A cysteine sits in the strand that borders this site on LAMTOR5, a Ragulator complex protein, here from a teleost fish. Beside that strand lie a helix with a hydrophobic face and a loop rich in charged and polar residues. The structures and binding effects described here were all computed, and none was measured.

Target sequence: MESTLEQHLDDTMKNPAVVGVLCTDQQGHNLGCRGSLSDEHGGVVSVLAKQAAALTRDPTDNPTVCLESESGNILIRSHGTITVAVHKIAS

Starting minibinder, 93 residues: SKKPRFRIESEKGNLNKEAVKLLAKAWRYAMENEGDDDEIAERFLKENGLDLGKGKKKKDKKYLKYVKQVKKIVKTILKLVKLLRKKAKKKKN

Modelled complex:
């Protein structure tokens, strides 16, 4: 289980545009991270994913939140009970 | 360069598009304002006509729930912006 998650984090970081990745549980606890994202982002990432889901009219919908800034883009998506945030550099 | 944007993408397309547009404004507003998150969020809502306060006793229950949800998201965005700025300051050192 841990090796599968760690493999996913490593695979995600192989994309040269990706500078950070973070996986959290439903409470925002850090399940694993790499690069620019760390424990301090867990709570905000998990809450934002839950709040975005509340804007859908269909509970089976699984929205992706994309935050674009001068520091790059942060993409947040839930996969069952795990929330994944990826930080990609701006081109 | 590119301006800050907030997007929500959905496979099924059942998003409240007006809410998404409002949150895009909130993201930019959060980048331009510093201070107490609750005060900034309330100011943003007021400037966009989403005041929970005075004048409308008989507003739809769904509307009030929506405004509260938007306020919570705006406050979460503000926290994220502060965390990103903290990270950028570390790079300067």
């Amino acid at each position: 289980m841990e090796s599968t998650l760690e493999q996913h984090l490593d695979d995600t970081m192989k994309n040269p545009a990706v500078v950070g990745v973070l996986c959290t549980d439903q409470q925002g606890h850090n399940l694993g991270c790499r690069g620019s994202l760390s424990d301090e982002h867990g709570g905000v990432v998990s809450v934002l994913a839950k709040q975005a889901a509340a804007l859908t009219r269909d509970p089976t919908d699984n929205p992706t939140v994309c935050l674009e800034s001068e520091s790059g883009n942060i993409l947040i998506r839930s996969h069952g009970t795990i929330t994944v945030a990826v930080h990609k550099i701006a081109s | 360069s590119k301006k800050p944007r907030f997007r929500i993408e959905s496979e099924k397309g059942n998003l409240n598009k007006e809410a998404v547009k409002l949150l895009a404004k909130a993201w930019r507003y959060a980048m331009e304002n510093e201070g107490d998150d609750d005060e900034i969020a309330e100011r943003f809502l007021k400037e966009n006509g989403l005041d929970l306060g005075k004048g409308k006793k008989k507003k739809d229950k769904k509307y009030l729930k929506y405004v509260k949800q938007v306020k919570k998201i705006v406050k979460t965005i503000l926290k994220l912006v502060k965390l990103l700025r903290k990270k950028a300051k570390k790079k300067k050192n």

The binder's first strand paired with the target's, its Arg7 opposite that cysteine, Cys66. The following binder loop ran along target residues Leu55 to Asp61, and the binder's third helix lay against the target helix. The starting design served as the first lead.

## Candidate 1: Leu80Met

Leu80Met was predicted to strengthen binding. On the binder's third helix, leucine had rested against target Val44 and Leu67, and methionine kept the same partners. Its longer, more flexible side chain may have fitted this hydrophobic patch better. This design became the current lead.

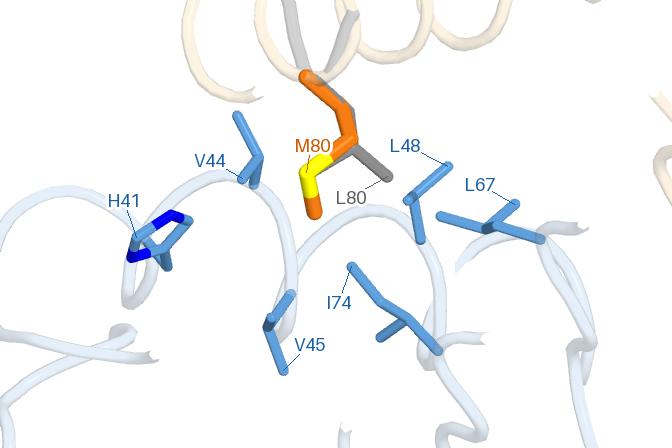
Leu80Met near target Val44, Leu48 and Leu67, with the old side chain gray, the new one orange and target residues blue. The close-ups each come from a single predicted structure, whose polar contacts are dashed; the text follows the consensus of the predictions, so the two can differ.

## Candidate 2: Asn16Asp

Asn16Asp gave no predicted change in binding. This loop residue kept its backbone hydrogen bond to target Leu55 and added some packing there. A main-chain bond needs no particular side chain, which may explain the tolerance. The lead stood.

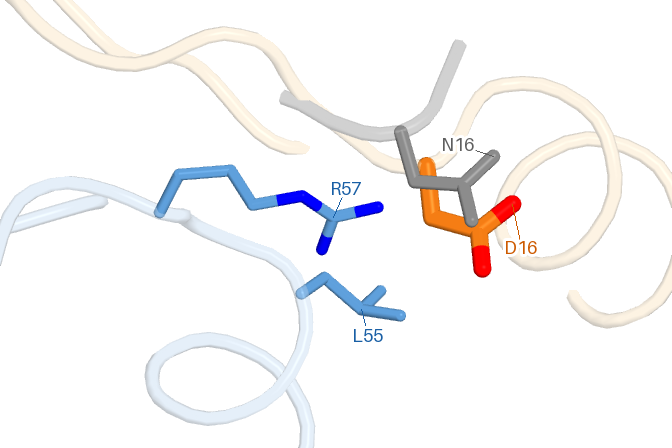
Asn16Asp with target Leu55 and Arg57.

## Candidate 3: Glu11Asp

With Glu11Asp, computed binding moved neither up nor down. The shorter acid in the binder loop preserved the salt bridge to target Arg77, and its backbone gained a hydrogen bond to Asp61. It was not carried forward.

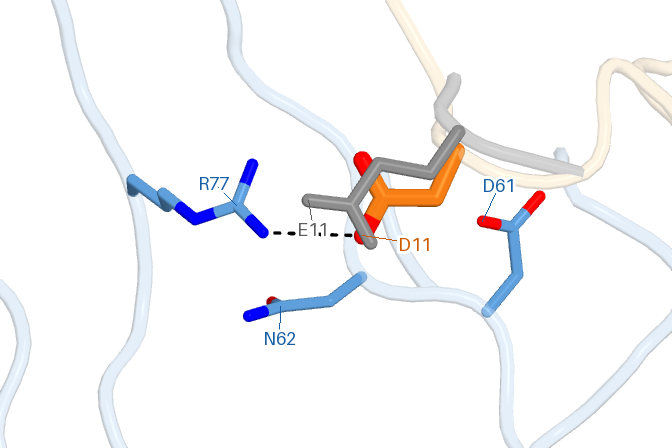
Glu11Asp with target Asp61, Asn62 and Arg77.

## Candidate 4: Asn16Asp/Ile77Asn

The Asn16Asp/Ile77Asn variant's affinity was estimated to be close to the current lead's. Asp16 this time lost the backbone bond to target Leu55, while binder Arg85 found a salt bridge with target Glu70. On the third helix, both Ile77 and Asn77 only grazed target Leu48, so there was probably little packing to lose. Neither substitution was kept.

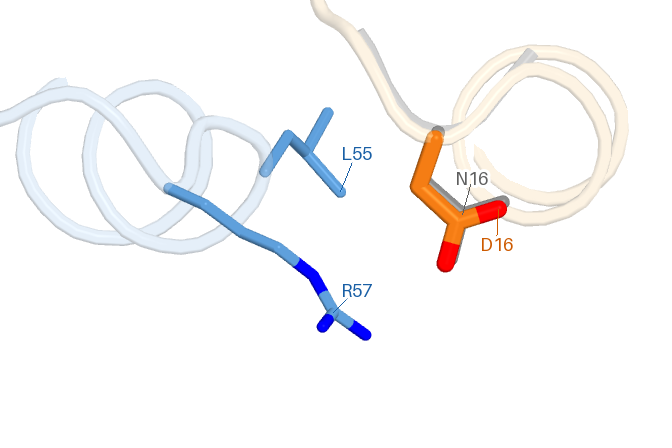
Asn16Asp with target Leu55 and Arg57.

## Candidate 5: Glu9Pro

Glu9Pro was best read as neutral for predicted binding. Proline often disrupts strands because it lacks an amide hydrogen, yet here the backbone bond to target Thr64 survived and the ring lay against that residue. Binder Ser10, Asn14 and Leu15 added contacts without net benefit, and the lead stayed.

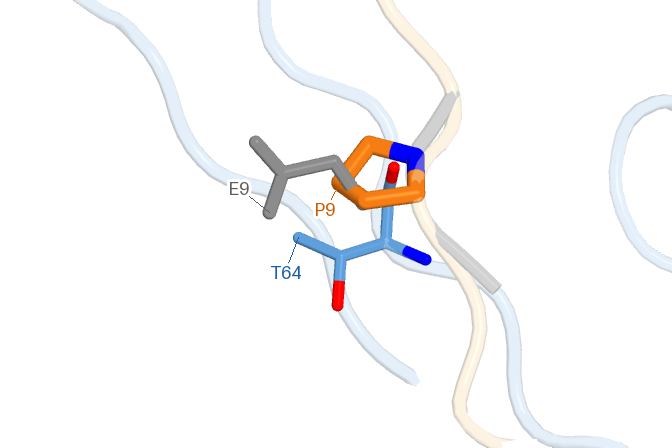
Glu9Pro with target Thr64.

## Candidate 6: Asn14Ser

Asn14Ser left modelled binding about unchanged. Serine retained the backbone bond to target Arg57 and added hydrogen bonds along Arg57, Asp58 and Asp61. Such bonds on an exposed loop may merely replace bonds to water. The substitution was dropped.

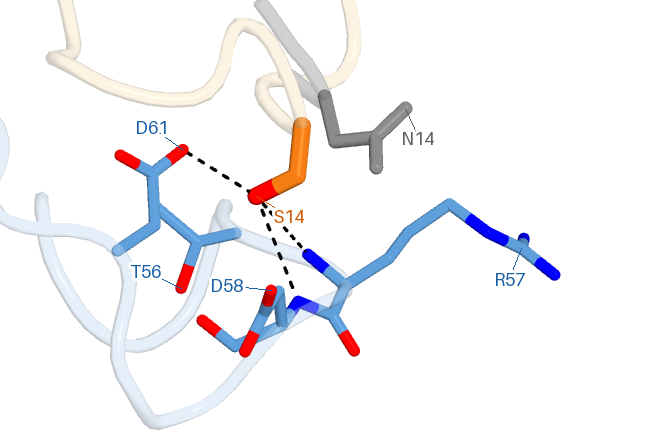
Asn14Ser with target Arg57, Asp58 and Asp61.

## Candidate 7: Ser10Asp

Ser10Asp made a worse predicted binder. At the end of the binder strand, serine had hydrogen-bonded to target Asp61, whereas aspartate set one negative charge beside another. Repulsion probably disturbed the adjoining loop, since binder Asn14 also lost its backbone bond to target Arg57. Serine stayed.

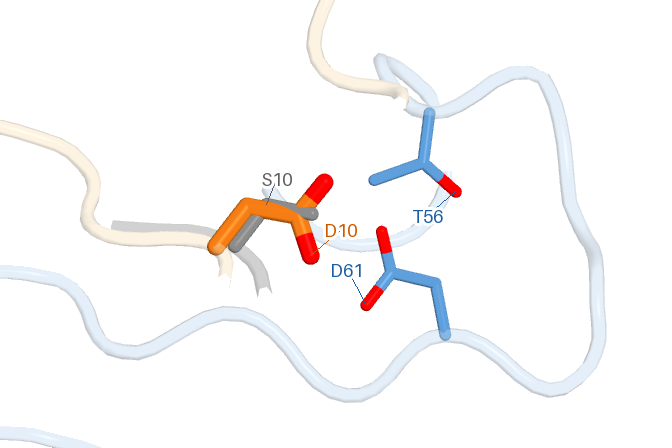
Ser10Asp with target Thr56 and Asp61.

## Candidate 8: Thr76Asp

For Thr76Asp, the predicted direction of binding was downward. Threonine on the third helix had nestled among target Val44, Val47 and Leu48. The variant could not be placed reliably, so its contacts were uncertain, but burying a carboxylate among those side chains would plausibly be costly. It was set aside.

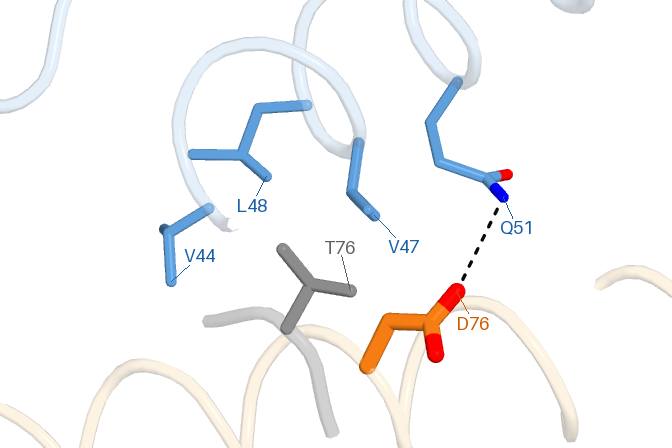
Thr76Asp with target Val44, Val47, Leu48 and Gln51.

## Candidate 9: Ile8Thr

The affinity of Ile8Thr was estimated to be lower than the current lead's. Isoleucine had reached from the binder strand to target Ala52, but the smaller, more polar threonine only brushed Thr64. Binder Asn16 also lost its bond to target Leu55, though Lys87 gained one to target Ser36. Lost hydrophobic packing was the likely cause, and isoleucine remained.

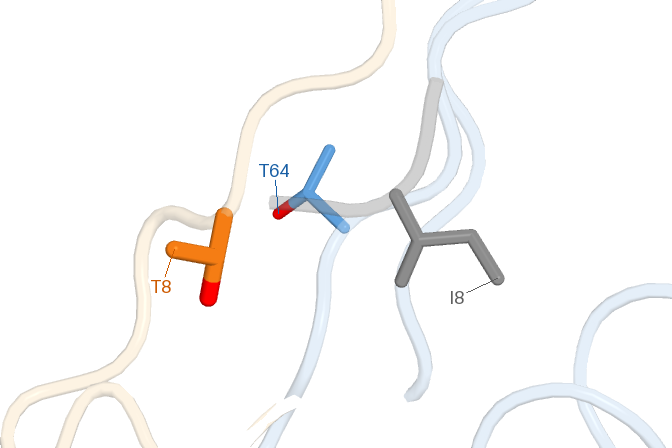
Ile8Thr with target Thr64, the old binder laid onto the new pose.

## Candidate 10: Gln69Ile

Gln69Ile counted as an upgrade to predicted binding. Glutamine on the third helix had hydrogen-bonded to target Gln51, whereas isoleucine lay across Gln51, Ala54 and Leu55. Binder Lys72 and Met80 gained packing, while Asn16 and Lys79 lost contacts. Covering this largely nonpolar end of the target helix apparently outweighed the hydrogen bond. This design, which also carried Met80, became the current lead.

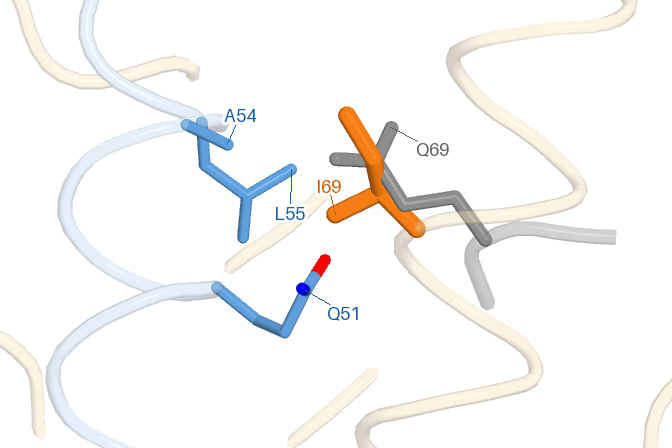
Gln69Ile with target Gln51, Ala54 and Leu55.

## Candidate 11: Asn14Gln/Leu84Val

Asn14Gln/Leu84Val was predicted to weaken binding sharply. Asn14 had only loose contacts in the current lead, and glutamine made backbone bonds to target Arg57 and Asp61. Val84, like leucine, skimmed target Ser69, Ser71 and Ile74. Binder Ile69 lost contact with target Gln51, but the contacts did not explain so large a fall or single out either substitution. Both were discarded.

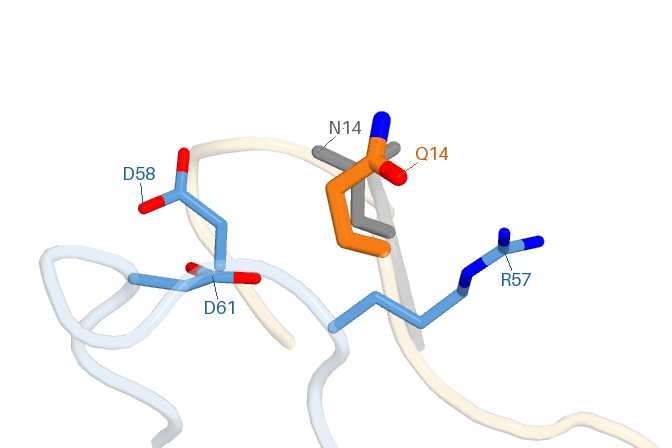
Asn14Gln with target Arg57, Asp58 and Asp61.

## Candidate 12: Lys2Tyr/Glu11Pro

Lys2Tyr/Glu11Pro brought no real change in computed binding. Near the binder's N-terminus, tyrosine settled against target Ser69 and Glu70, where lysine had made no stable contact. Pro11 exchanged a backbone bond to target Asp61 for packing against Asn62. The effects may have been small or may have cancelled, and the lead stood.

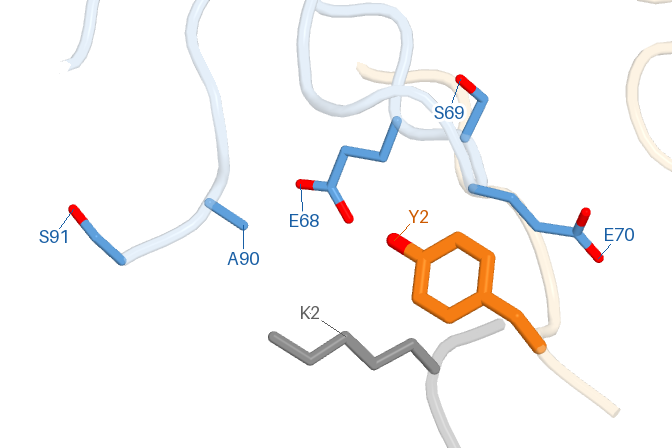
Lys2Tyr with target Glu68, Ser69 and Glu70.

## Candidate 13: Glu11His/Lys79Leu

Under Glu11His/Lys79Leu, predicted binding went down. His11 lost the backbone bond to target Asp61 and found no lasting partner, while Leu79 on the third helix made firmer contact with target Val44 than lysine had. Pro11 had lost the same bond without an overall penalty, so that alone was a doubtful explanation. Neither substitution was retained.

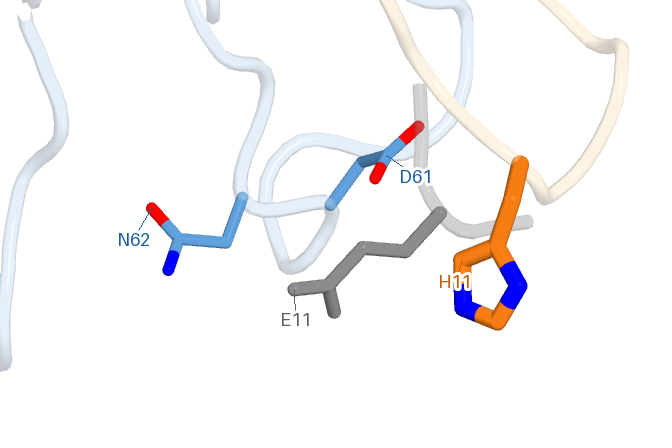
Glu11His with target Asp61 and Asn62.

## Candidate 14: Pro4His/Phe6Leu

The Pro4His/Phe6Leu variant's affinity was estimated to fall below the current lead's. Pro4 had scarcely reached target Glu68, whereas histidine touched Ser69 and hydrogen-bonded to Glu70. In the binder strand, Phe6 had spanned target Val65 and Leu67, but leucine reached only Leu67. Losing the ring may have outweighed the gains, though neither substitution was tested alone. The lead stayed.

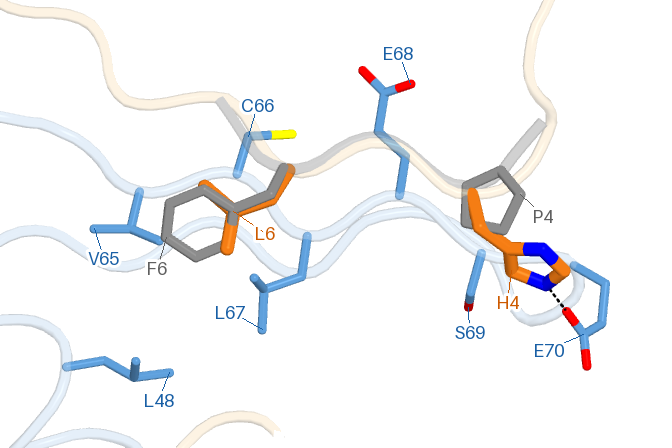
Pro4His/Phe6Leu with target Val65, Leu67, Ser69 and Glu70.

## Candidate 15: Thr76Asp

Thr76Asp, now made alongside Ile69, amounted to a large downgrade in predicted binding. Of threonine's target partners Val44, Val47 and Leu48, aspartate kept only Val47. Binder Ile69 and Lys72 also lost contacts with the target helix, suggesting that the charge loosened the packing between the helices. Threonine remained.

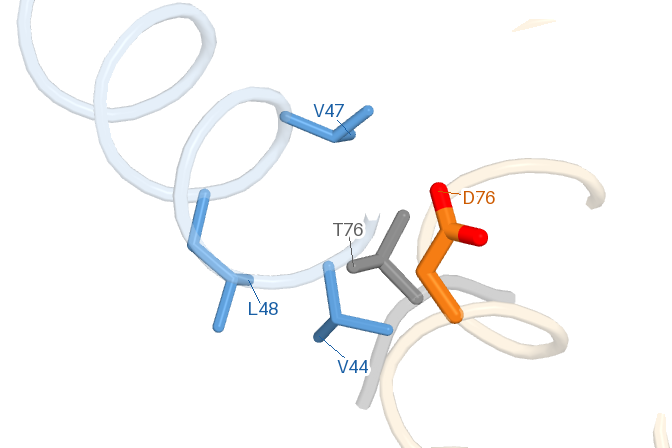
Thr76Asp with target Val44, Val47 and Leu48.

## Candidate 16: Lys3Tyr/Leu84Glu

Lys3Tyr/Leu84Glu was predicted to strengthen binding. Neither lysine nor tyrosine at binder position 3 held a target contact. On the third helix, Leu84 had skimmed target Ser69, Ser71 and Ile74, and glutamate just reached His41. Binder Ser10, Glu11 and Lys12 gained contacts, including a salt bridge from Lys12 to target Asp58, while Met80 left target Ile74. Any benefit seemed indirect and could not be assigned to either substitution. Both were kept.

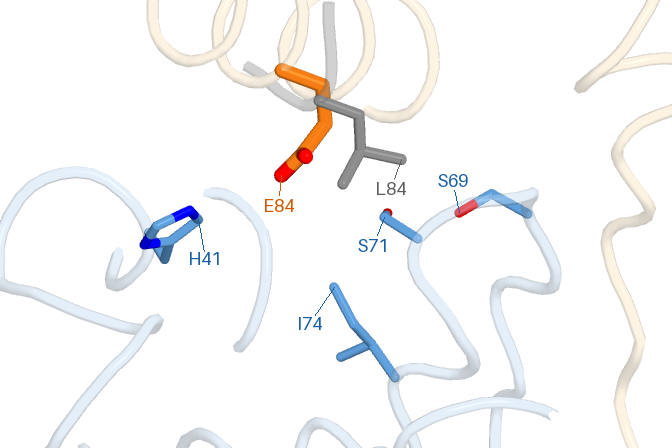
Leu84Glu with target His41, Ser69, Ser71 and Ile74.

## What the predictions favored

The best design carried Lys3Tyr/Gln69Ile/Leu80Met/Leu84Glu. Its interface was modelled with confidence, and it was predicted to bind far better than the starting design.

Final sequence: SKYPRFRIESEKGNLNKEAVKLLAKAWRYAMENEGDDDEIAERFLKENGLDLGKGKKKKDKKYLKYVKIVKKIVKTILKMVKLERKKAKKKKN

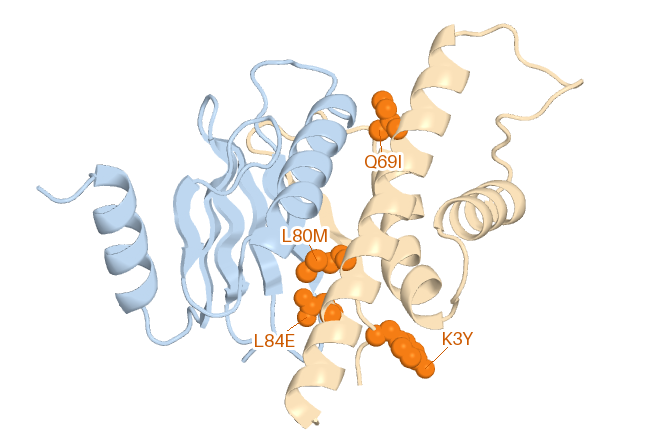
The final complex, with the target pale blue, the binder pale orange and side chains that differ from the start as orange spheres.

The predictions favored a binder strand paired with target Thr64, Cys66 and Glu68, with large hydrophobic side chains alongside: isoleucine at binder position 8 against target Ala52 and, less certainly, phenylalanine at 6 over Leu48, Val65 and Leu67. On the binder's third helix, they favored isoleucine at 69 to cover target Ala54 and Leu55, uncharged threonine at 76 among Val44, Val47 and Leu48, and methionine at 80 against Val44.

Target Asp61 suited a neutral hydrogen-bond donor such as serine at binder position 10. Single substitutions at binder positions 9, 11, 14 and 16 were tolerated, but their added contacts brought no predicted gain. The changes to avoid were an acid at binder position 10 or 76 and a smaller, polar side chain at 8.